The target is a protein kinase domain-containing protein from Asteraceae, the daisy family.

Target sequence: MEEPQKPKLTPNELFPLWGSSKNQLNPLQSHRIVVERQWQETIDPQKLLLGKVIGRGSFGVVHKGSYDGQTVAVKVLDFGDTKITEASMAFLKEDFIKEVNVWQTLDHPNITKMIGATMSMTKNCRQKNKKTKTESNFCIVCEYVKGGSLRSYLLKNRNKKLPFKTFIRFALDIAKGLSYLHSKKVIHRDVKPENMLIDKQHMTIKHTDFGESIFEPSELLYTTGERGTRGFMAPEVVSRKPYGRKCDVYSFGICLWEIYNCDIAYTYNLDNLTPDIYQEMRPSIPMDCPRSLAHLMERCWDKDPGKRPEMKEVVVQLEAIERYEGCQMTSEELQLGGCFGFGLFRLGRNVYRTPNRCTVRRNSERS

The starting binder is a 66-residue minibinder that meets it with two helices.

Starting sequence: MEEIIEELEERIRDLYMQIRLARVSMRSAGKPSPAKRRKLKELRRQLFEAKQAYQAALKAKARASE

Predicted complex (target, then binder):
Amino acid sequence: MEEPQKPKLTPNELFPLWGSSKNQLNPLQSHRIVVERQWQETIDPQKLLLGKVIGRGSFGVVHKGSYDGQTVAVKVLDFGDTKITEASMAFLKEDFIKEVNVWQTLDHPNITKMIGATMSMTKNCRQKNKKTKTESNFCIVCEYVKGGSLRSYLLKNRNKKLPFKTFIRFALDIAKGLSYLHSKKVIHRDVKPENMLIDKQHMTIKHTDFGESIFEPSELLYTTGERGTRGFMAPEVVSRKPYGRKCDVYSFGICLWEIYNCDIAYTYNLDNLTPDIYQEMRPSIPMDCPRSLAHLMERCWDKDPGKRPEMKEVVVQLEAIERYEGCQMTSEELQLGGCFGFGLFRLGRNVYRTPNRCTVRRNSERS
Amino acid sequence: MEEIIEELEERIRDLYMQIRLARVSMRSAGKPSPAKRRKLKELRRQLFEAKQAYQAALKAKARASE
Repeated sequence: MEEPQKPKLTPNELFPLWGSSKNQLNPLQSHRIVVERQWQETIDPQKLLLGKVIGRGSFGVVHKGSYDGQTVAVKVLDFGDTKITEASMAFLKEDFIKEVNVWQTLDHPNITKMIGATMSMTKNCRQKNKKTKTESNFCIVCEYVKGGSLRSYLLKNRNKKLPFKTFIRFALDIAKGLSYLHSKKVIHRDVKPENMLIDKQHMTIKHTDFGESIFEPSELLYTTGERGTRGFMAPEVVSRKPYGRKCDVYSFGICLWEIYNCDIAYTYNLDNLTPDIYQEMRPSIPMDCPRSLAHLMERCWDKDPGKRPEMKEVVVQLEAIERYEGCQMTSEELQLGGCFGFGLFRLGRNVYRTPNRCTVRRNSERS
Repeated sequence: MEEIIEELEERIRDLYMQIRLARVSMRSAGKPSPAKRRKLKELRRQLFEAKQAYQAALKAKARASE
């Protein structure tokens, strides 16, 4: 054995970066050199065929494609004709590598599977006519999930209440995916329906888009800029306070509300709100929401991250709700939530406010 | 209506890219200037408006299909 000295990382592990070439290389050159040594391609671009565009979003463009005979989704970060400085490109590469490093470690039924990534995607995959030289195309190849985003699904079903079985299955899938991420010490930081895909073949939900994700440090995390989406961001993130994985629990609470109502929690611009106002805002839980579910939403979006449950506990609570609402509850004990079926409940909220009567047409179900 | 939806998707993607580049530009400069902060805030406002228009277009398409 010849490696006696790898017992542990000391604080000095941070300092090796100081000695890296501060005399011979400017910061840009040093940064580039470090990035190049860390990166290894995991996709052979010659085996990658891009098909039609199937989505556009914060990452860039998503293509349906083929990799080595397998149908895939290809997320392409395409800068177009924008001129990008060397300094900016180095940071873009760093951000891409961080996303890949997080995503490539993940394997769970409720997480989209990453197959590989490359920074060397050339026009050979497409576009043989124009500009687009080399090495400027970053892409991530991942499993193809047919069904579109949960956001799109909810908008198509606006003004309808999902069958409880569908709601609770979606909620459980999302919670199990987040519980898994947290067990791997990963914080998603951008939990919202736009970042969730529906696998229509199995009617399951998968988390995607790890561009804001990070490995959880041993200490709470600061950010110098907003990470995530207002409305779903926890108050401590908006306020630039130290935060940890509980920020994902807050976002999950907002997602529960949106799935339950098939609606958007906030229809107005939240970007200009002060942190003090923002931290007090919550969507209104309808009276027809089962008490146990309403309580779970409120716990998940508590202003105090310490009072929010761990996602592991959220899964347990959702499983308990599934059993009780699955019709093993006595009507008297549960129907009450302080409300009775007359006048208030069972009413489809999708139609009106006071009416919120989900069964406007039929008894117990519709059709 | 499909053309409007596609135009909005492209605009949203372009705004996301501009926001990404603006954030990176602030990092590469070392310290953010008030002008760069203002640009980022304006891009976010434009993104919000584009997303609202997109959601409205999707709702209109869904209604037309009923």

The target's site includes a strand and loop around R56, a nonpolar patch around F79, F91 and L92, and a more polar surface bearing R151, E194 and N269. All structures and binding outcomes here are computational predictions, not measurements.

## Design 1: positions 10 and 28

E10->Q + S28->D alters the binder's first helix, where E10 forms a salt bridge with target R56 and S28 rests against target A87 and F91. The pair is expected to hurt. No reliable pose emerges, so losing a charge pair and placing an acid against nonpolar residues are only possible causes. The starting design stays.

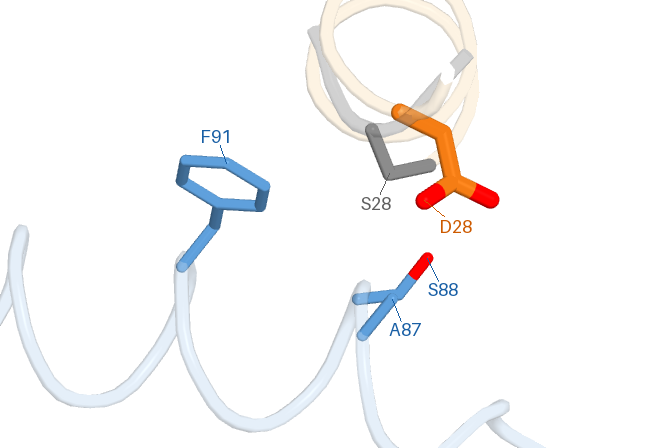
S28->D, overlaid on the earlier pose near target A87, S88 and F91, with the old side chain gray, the new one orange and target residues blue. Only one of the repeated predictions is pictured each time, with dashes for its possible hydrogen bonds; the text counts only contacts that most of the models share.

## Design 2: positions 36 and 55

In K36->Q + Q55->D, both on the second helix, K36 has no steady partner, while Q55 lies against target L155 and I264. The result is computed to be strongly favorable, and both changes carry forward. D55 keeps those contacts and adds a salt bridge to target R151, a likely source of the gain, although neither change is tested alone. Elsewhere, binder Y16 gains a hydrogen bond to target E194, and binder E9 loses its bridge to target R56.

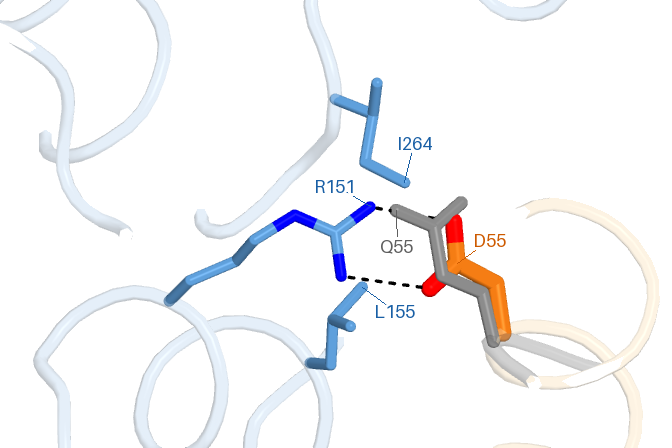
Q55->D with target R151, L155 and I264.

## Design 3: positions 16 and 48

Y16->D + F48->N replaces two rings: Y16 touches target G57, S58 and E194, and F48 sits on target Y268 and N269. This is expected to hurt greatly. The binder shifts, leaving D16 grazing target S58 and N48 touching only N269. The small polar replacements probably cannot supply the rings' packing surface.

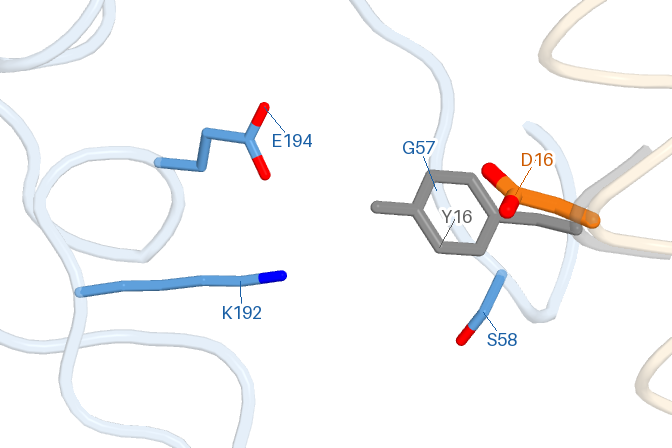
Y16->D with target G57, S58, K192 and E194.

## Design 4: position 25

S25->Q lengthens a first-helix residue that just brushes target S88. Predicted binding is essentially unchanged, and serine stays. Glutamine makes the same marginal contact, suggesting a position at the interface's edge.

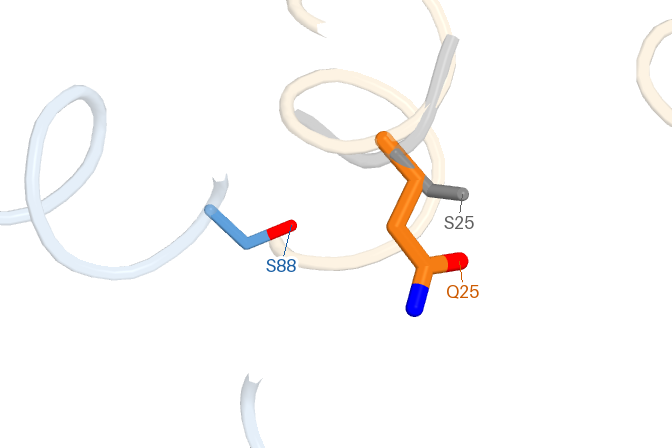
S25->Q beside target S88.

## Design 5: position 45

R45->Y replaces a second-helix arginine that skims target N269 and D271. The change is computed to be neutral and is not kept. Tyrosine only grazes N269, so neither side chain appears to contribute much.

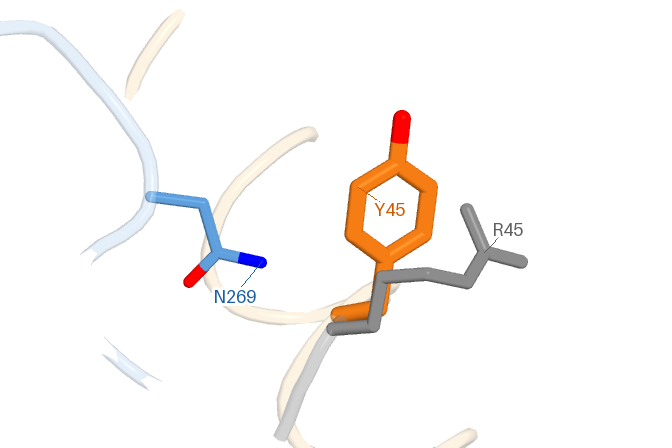
R45->Y beside target N269.

## Design 6: position 48

F48->E puts an acid in place of the ring resting on target Y268 and N269. It is computed to be strongly unfavorable. Glutamate finds no lasting partner, and binder Q52 loses its hydrogen bond to the backbone of target T267. The ring probably helps seat the second helix.

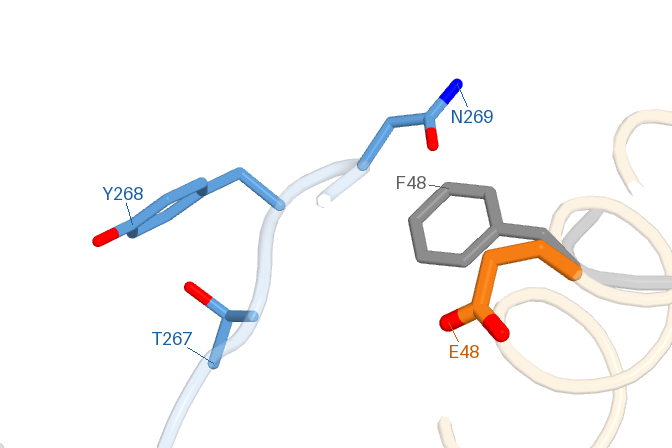
F48->E with target T267, Y268 and N269.

## Design 7: position 51

K51->N removes a second-helix lysine that pairs with target E194 but also lies near the target's positive K192. The change is expected to hurt considerably. N51 hydrogen-bonds to target R56 instead. The lost salt bridge apparently outweighs both this new bond and any relief from repulsion.

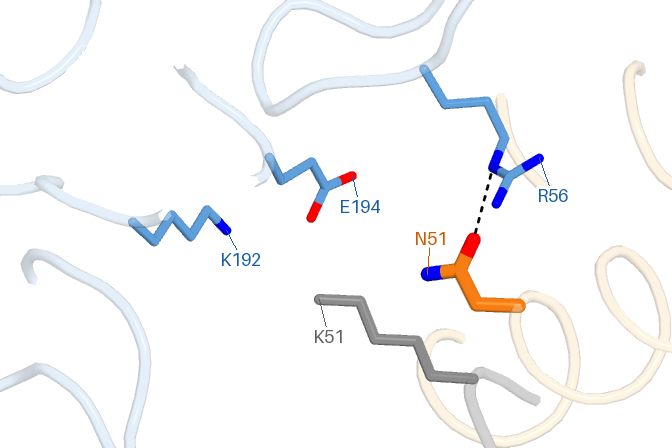
K51->N with target R56, K192 and E194.

## Design 8: positions 17 and 21

M17->L + L21->F reshapes the first helix's nonpolar face, where M17 meets target L77 and F79, and L21 meets target T82, I84 and L92. Together they are computed to be highly unfavorable. L17 now touches target D78 and G80, F21 touches F79, I84 and L92, and salt bridges to target R56 and E94 disappear, though one forms with D78. Shape seems to matter beyond hydrophobicity, but the two effects cannot be separated.

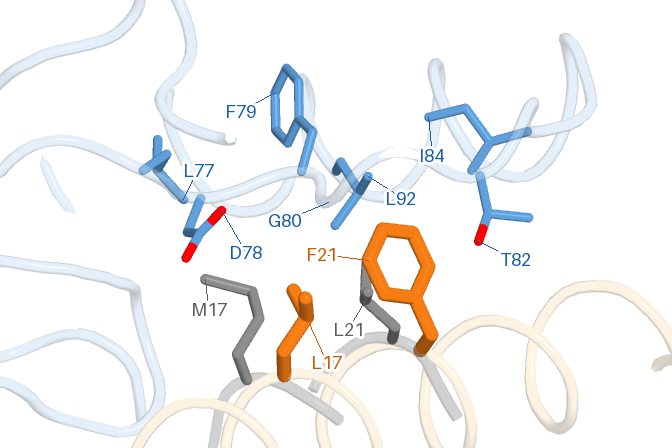
M17->L + L21->F with target residues including L77, F79, I84 and L92.

## Design 9: positions 44 and 59

R44->L + K59->E removes two positive charges from the second helix. R44 hydrogen-bonds to the backbone of target E226, and K59 lies against the like-charged target R158. The pair is expected neither to help nor to hurt, and is dropped. E59 bridges to R158, but L44 merely brushes target D271, and binder R23 loses its bridge to target E212. Gains and losses may cancel.

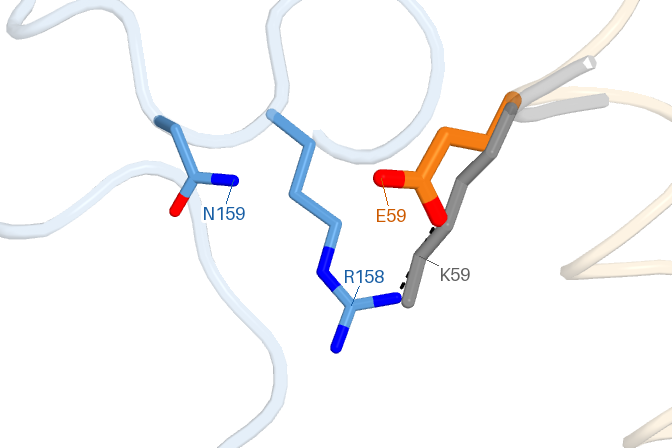
K59->E with target R158 and N159.

## Design 10: position 59

K59->V changes only the lysine beside target R158. It is expected to help, and joins the best design so far. Valine settles against target L155, while binder L58 gains contact with target S152. Relief of charge repulsion and added packing probably both contribute.

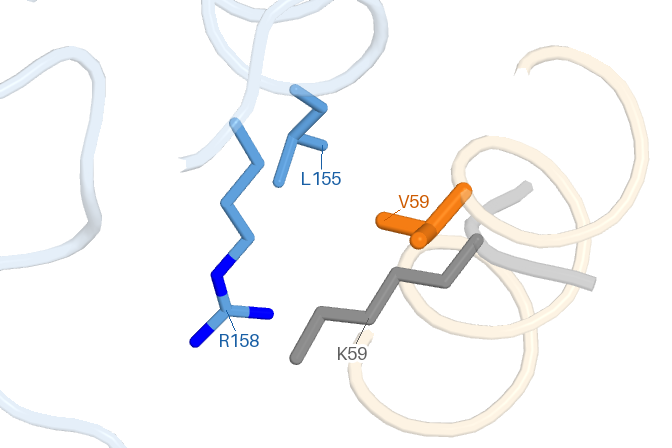
K59->V with target L155 and R158.

## Design 11: positions 23 and 59

In R23->Y + V59->R, the first helix's R23 bridges to target E212 and bonds to the E226 backbone near R227, while V59 touches target L155. The combination is computed to be unfavorable. Y23 lies against target E226 and R227 and bonds to their backbones, but lacks the salt bridge. R59 returns a positive charge to the vicinity of target R158. Either could account for the decline.

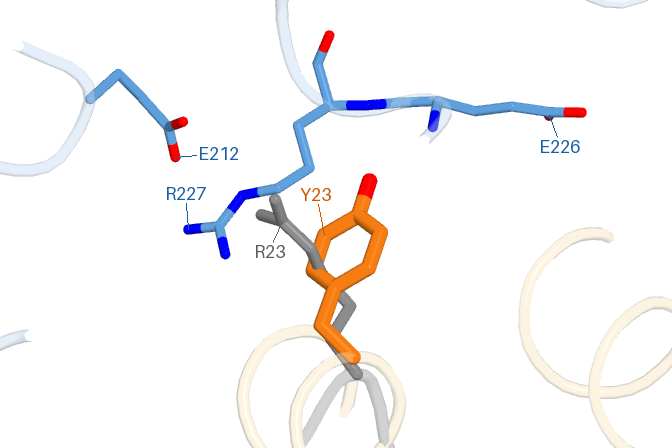
R23->Y with target E212, E226 and R227.

## Design 12: positions 9 and 10

E9->L + E10->R replaces two first-helix acids that touch target R56, with E10 forming a salt bridge. This is expected to hurt. L9 maintains contact, but R10 scarcely reaches R56. Reversing a complementary charge is the likelier cause, though it is not tested separately.

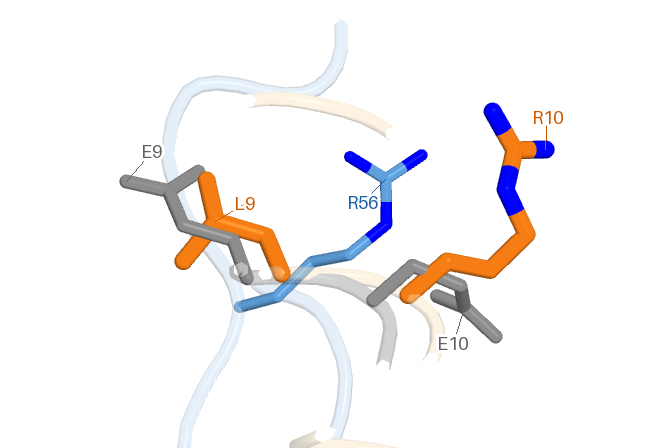
E9->L + E10->R beside target R56.

## Design 13: position 51 again

K51->N, now in a binder carrying V59, again removes the lysine near target K192 and E194. It is computed to be unfavorable. This time asparagine has no steady partner, and binder E10 loses its bridge to target R56. Both tests point to the value of the lysine's pairing with E194.

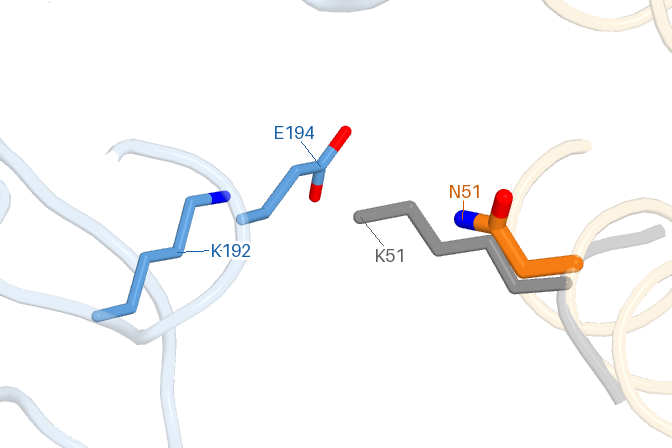
K51->N with target K192 and E194.

## Design 14: position 25 again

S25->Q is also repeated alongside V59, with the serine still in glancing contact with target S88. No appreciable effect is predicted, so serine remains. Glutamine likewise only skims S88, and its extra length seems to go unused.

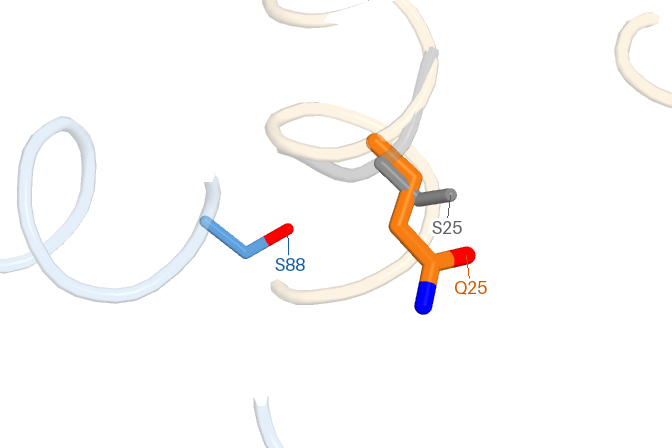
S25->Q next to target S88.

## Design 15: positions 21 and 24

L21->Y + V24->F enlarges two first-helix residues: L21 contacts target T82, I84 and L92, and V24 contacts target S88, F91 and L92. The pair is expected to hurt severely. The binder moves, with Y21 on target T82, S88 and F91, and F24 on F91 alone. As in design 8, the rings may be too bulky for this patch, although neither design isolates position 21.

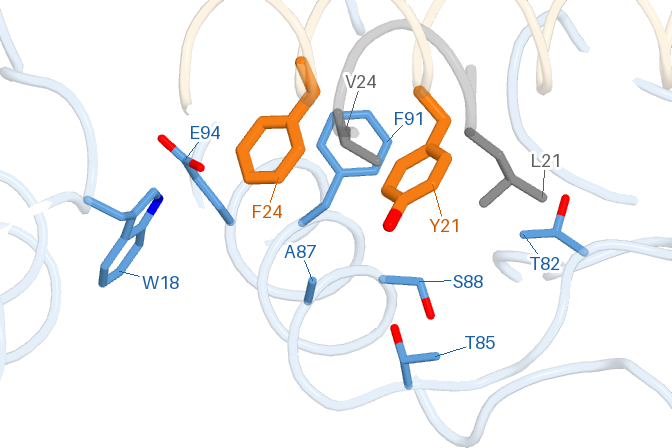
L21->Y + V24->F with target residues including T82, S88 and F91.

## Design 16: positions 9 and 20

In E9->F + R20->L, on the first helix, E9 leans on target R56, while R20 touches target L77 and L92 and hydrogen-bonds to the backbone of target S58. The outcome is computed to be unfavorable. F9 turns to target V53, I54 and G55, and L20 meets target F59, F79 and L92. This nonpolar contact apparently fails to repay the loss of the backbone bond and of binder E10's salt bridge.

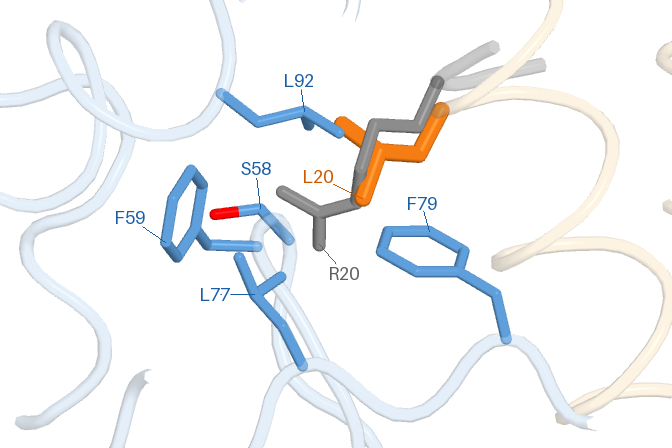
R20->L with target S58, F59, L77, F79 and L92.

## The resulting binder

Design 10 is the best overall, carrying K36->Q + Q55->D + K59->V. Its interface is confidently modelled, and its predicted binding is far better than the starting design's.

Final sequence: MEEIIEELEERIRDLYMQIRLARVSMRSAGKPSPAQRRKLKELRRQLFEAKQAYDAALVAKARASE

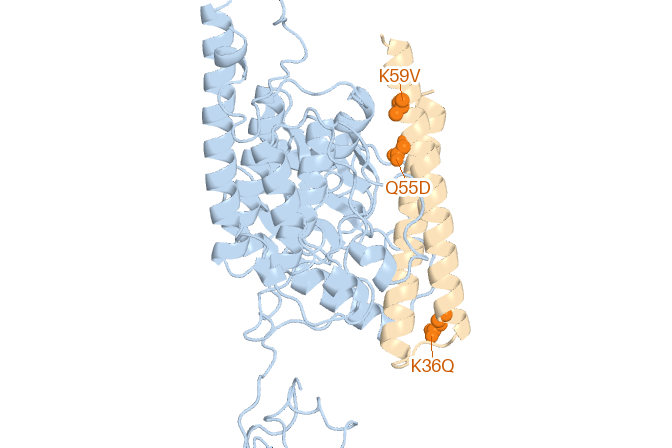
The final complex, with the target pale blue, the binder pale orange and side chains that differ from the start as orange spheres.

On the binder's first helix, the predictions favor nonpolar side chains of moderate size, M17, L21 and V24, against the target's nonpolar patch, with a small neutral S28 nearby. Around them, they favor an acid at 10 for target R56, tyrosine at 16 for target G57, S58 and E194, and arginines at 20 and 23 for backbone bonds and pairing with target E212. These preferences all rest on paired changes.

On the second helix, they favor the ring of F48 on target Y268 and N269, lysine at 51 for target E194, valine at 59 on target L155, and probably an acid at 55 for target R151. The changes tried at binder positions 25 and 45 make little difference. The predictions weigh against added bulk at 21 and 24, polar replacements for F48, loss of K51, and positive charges facing target R158 from position 59 or target R56 from position 10.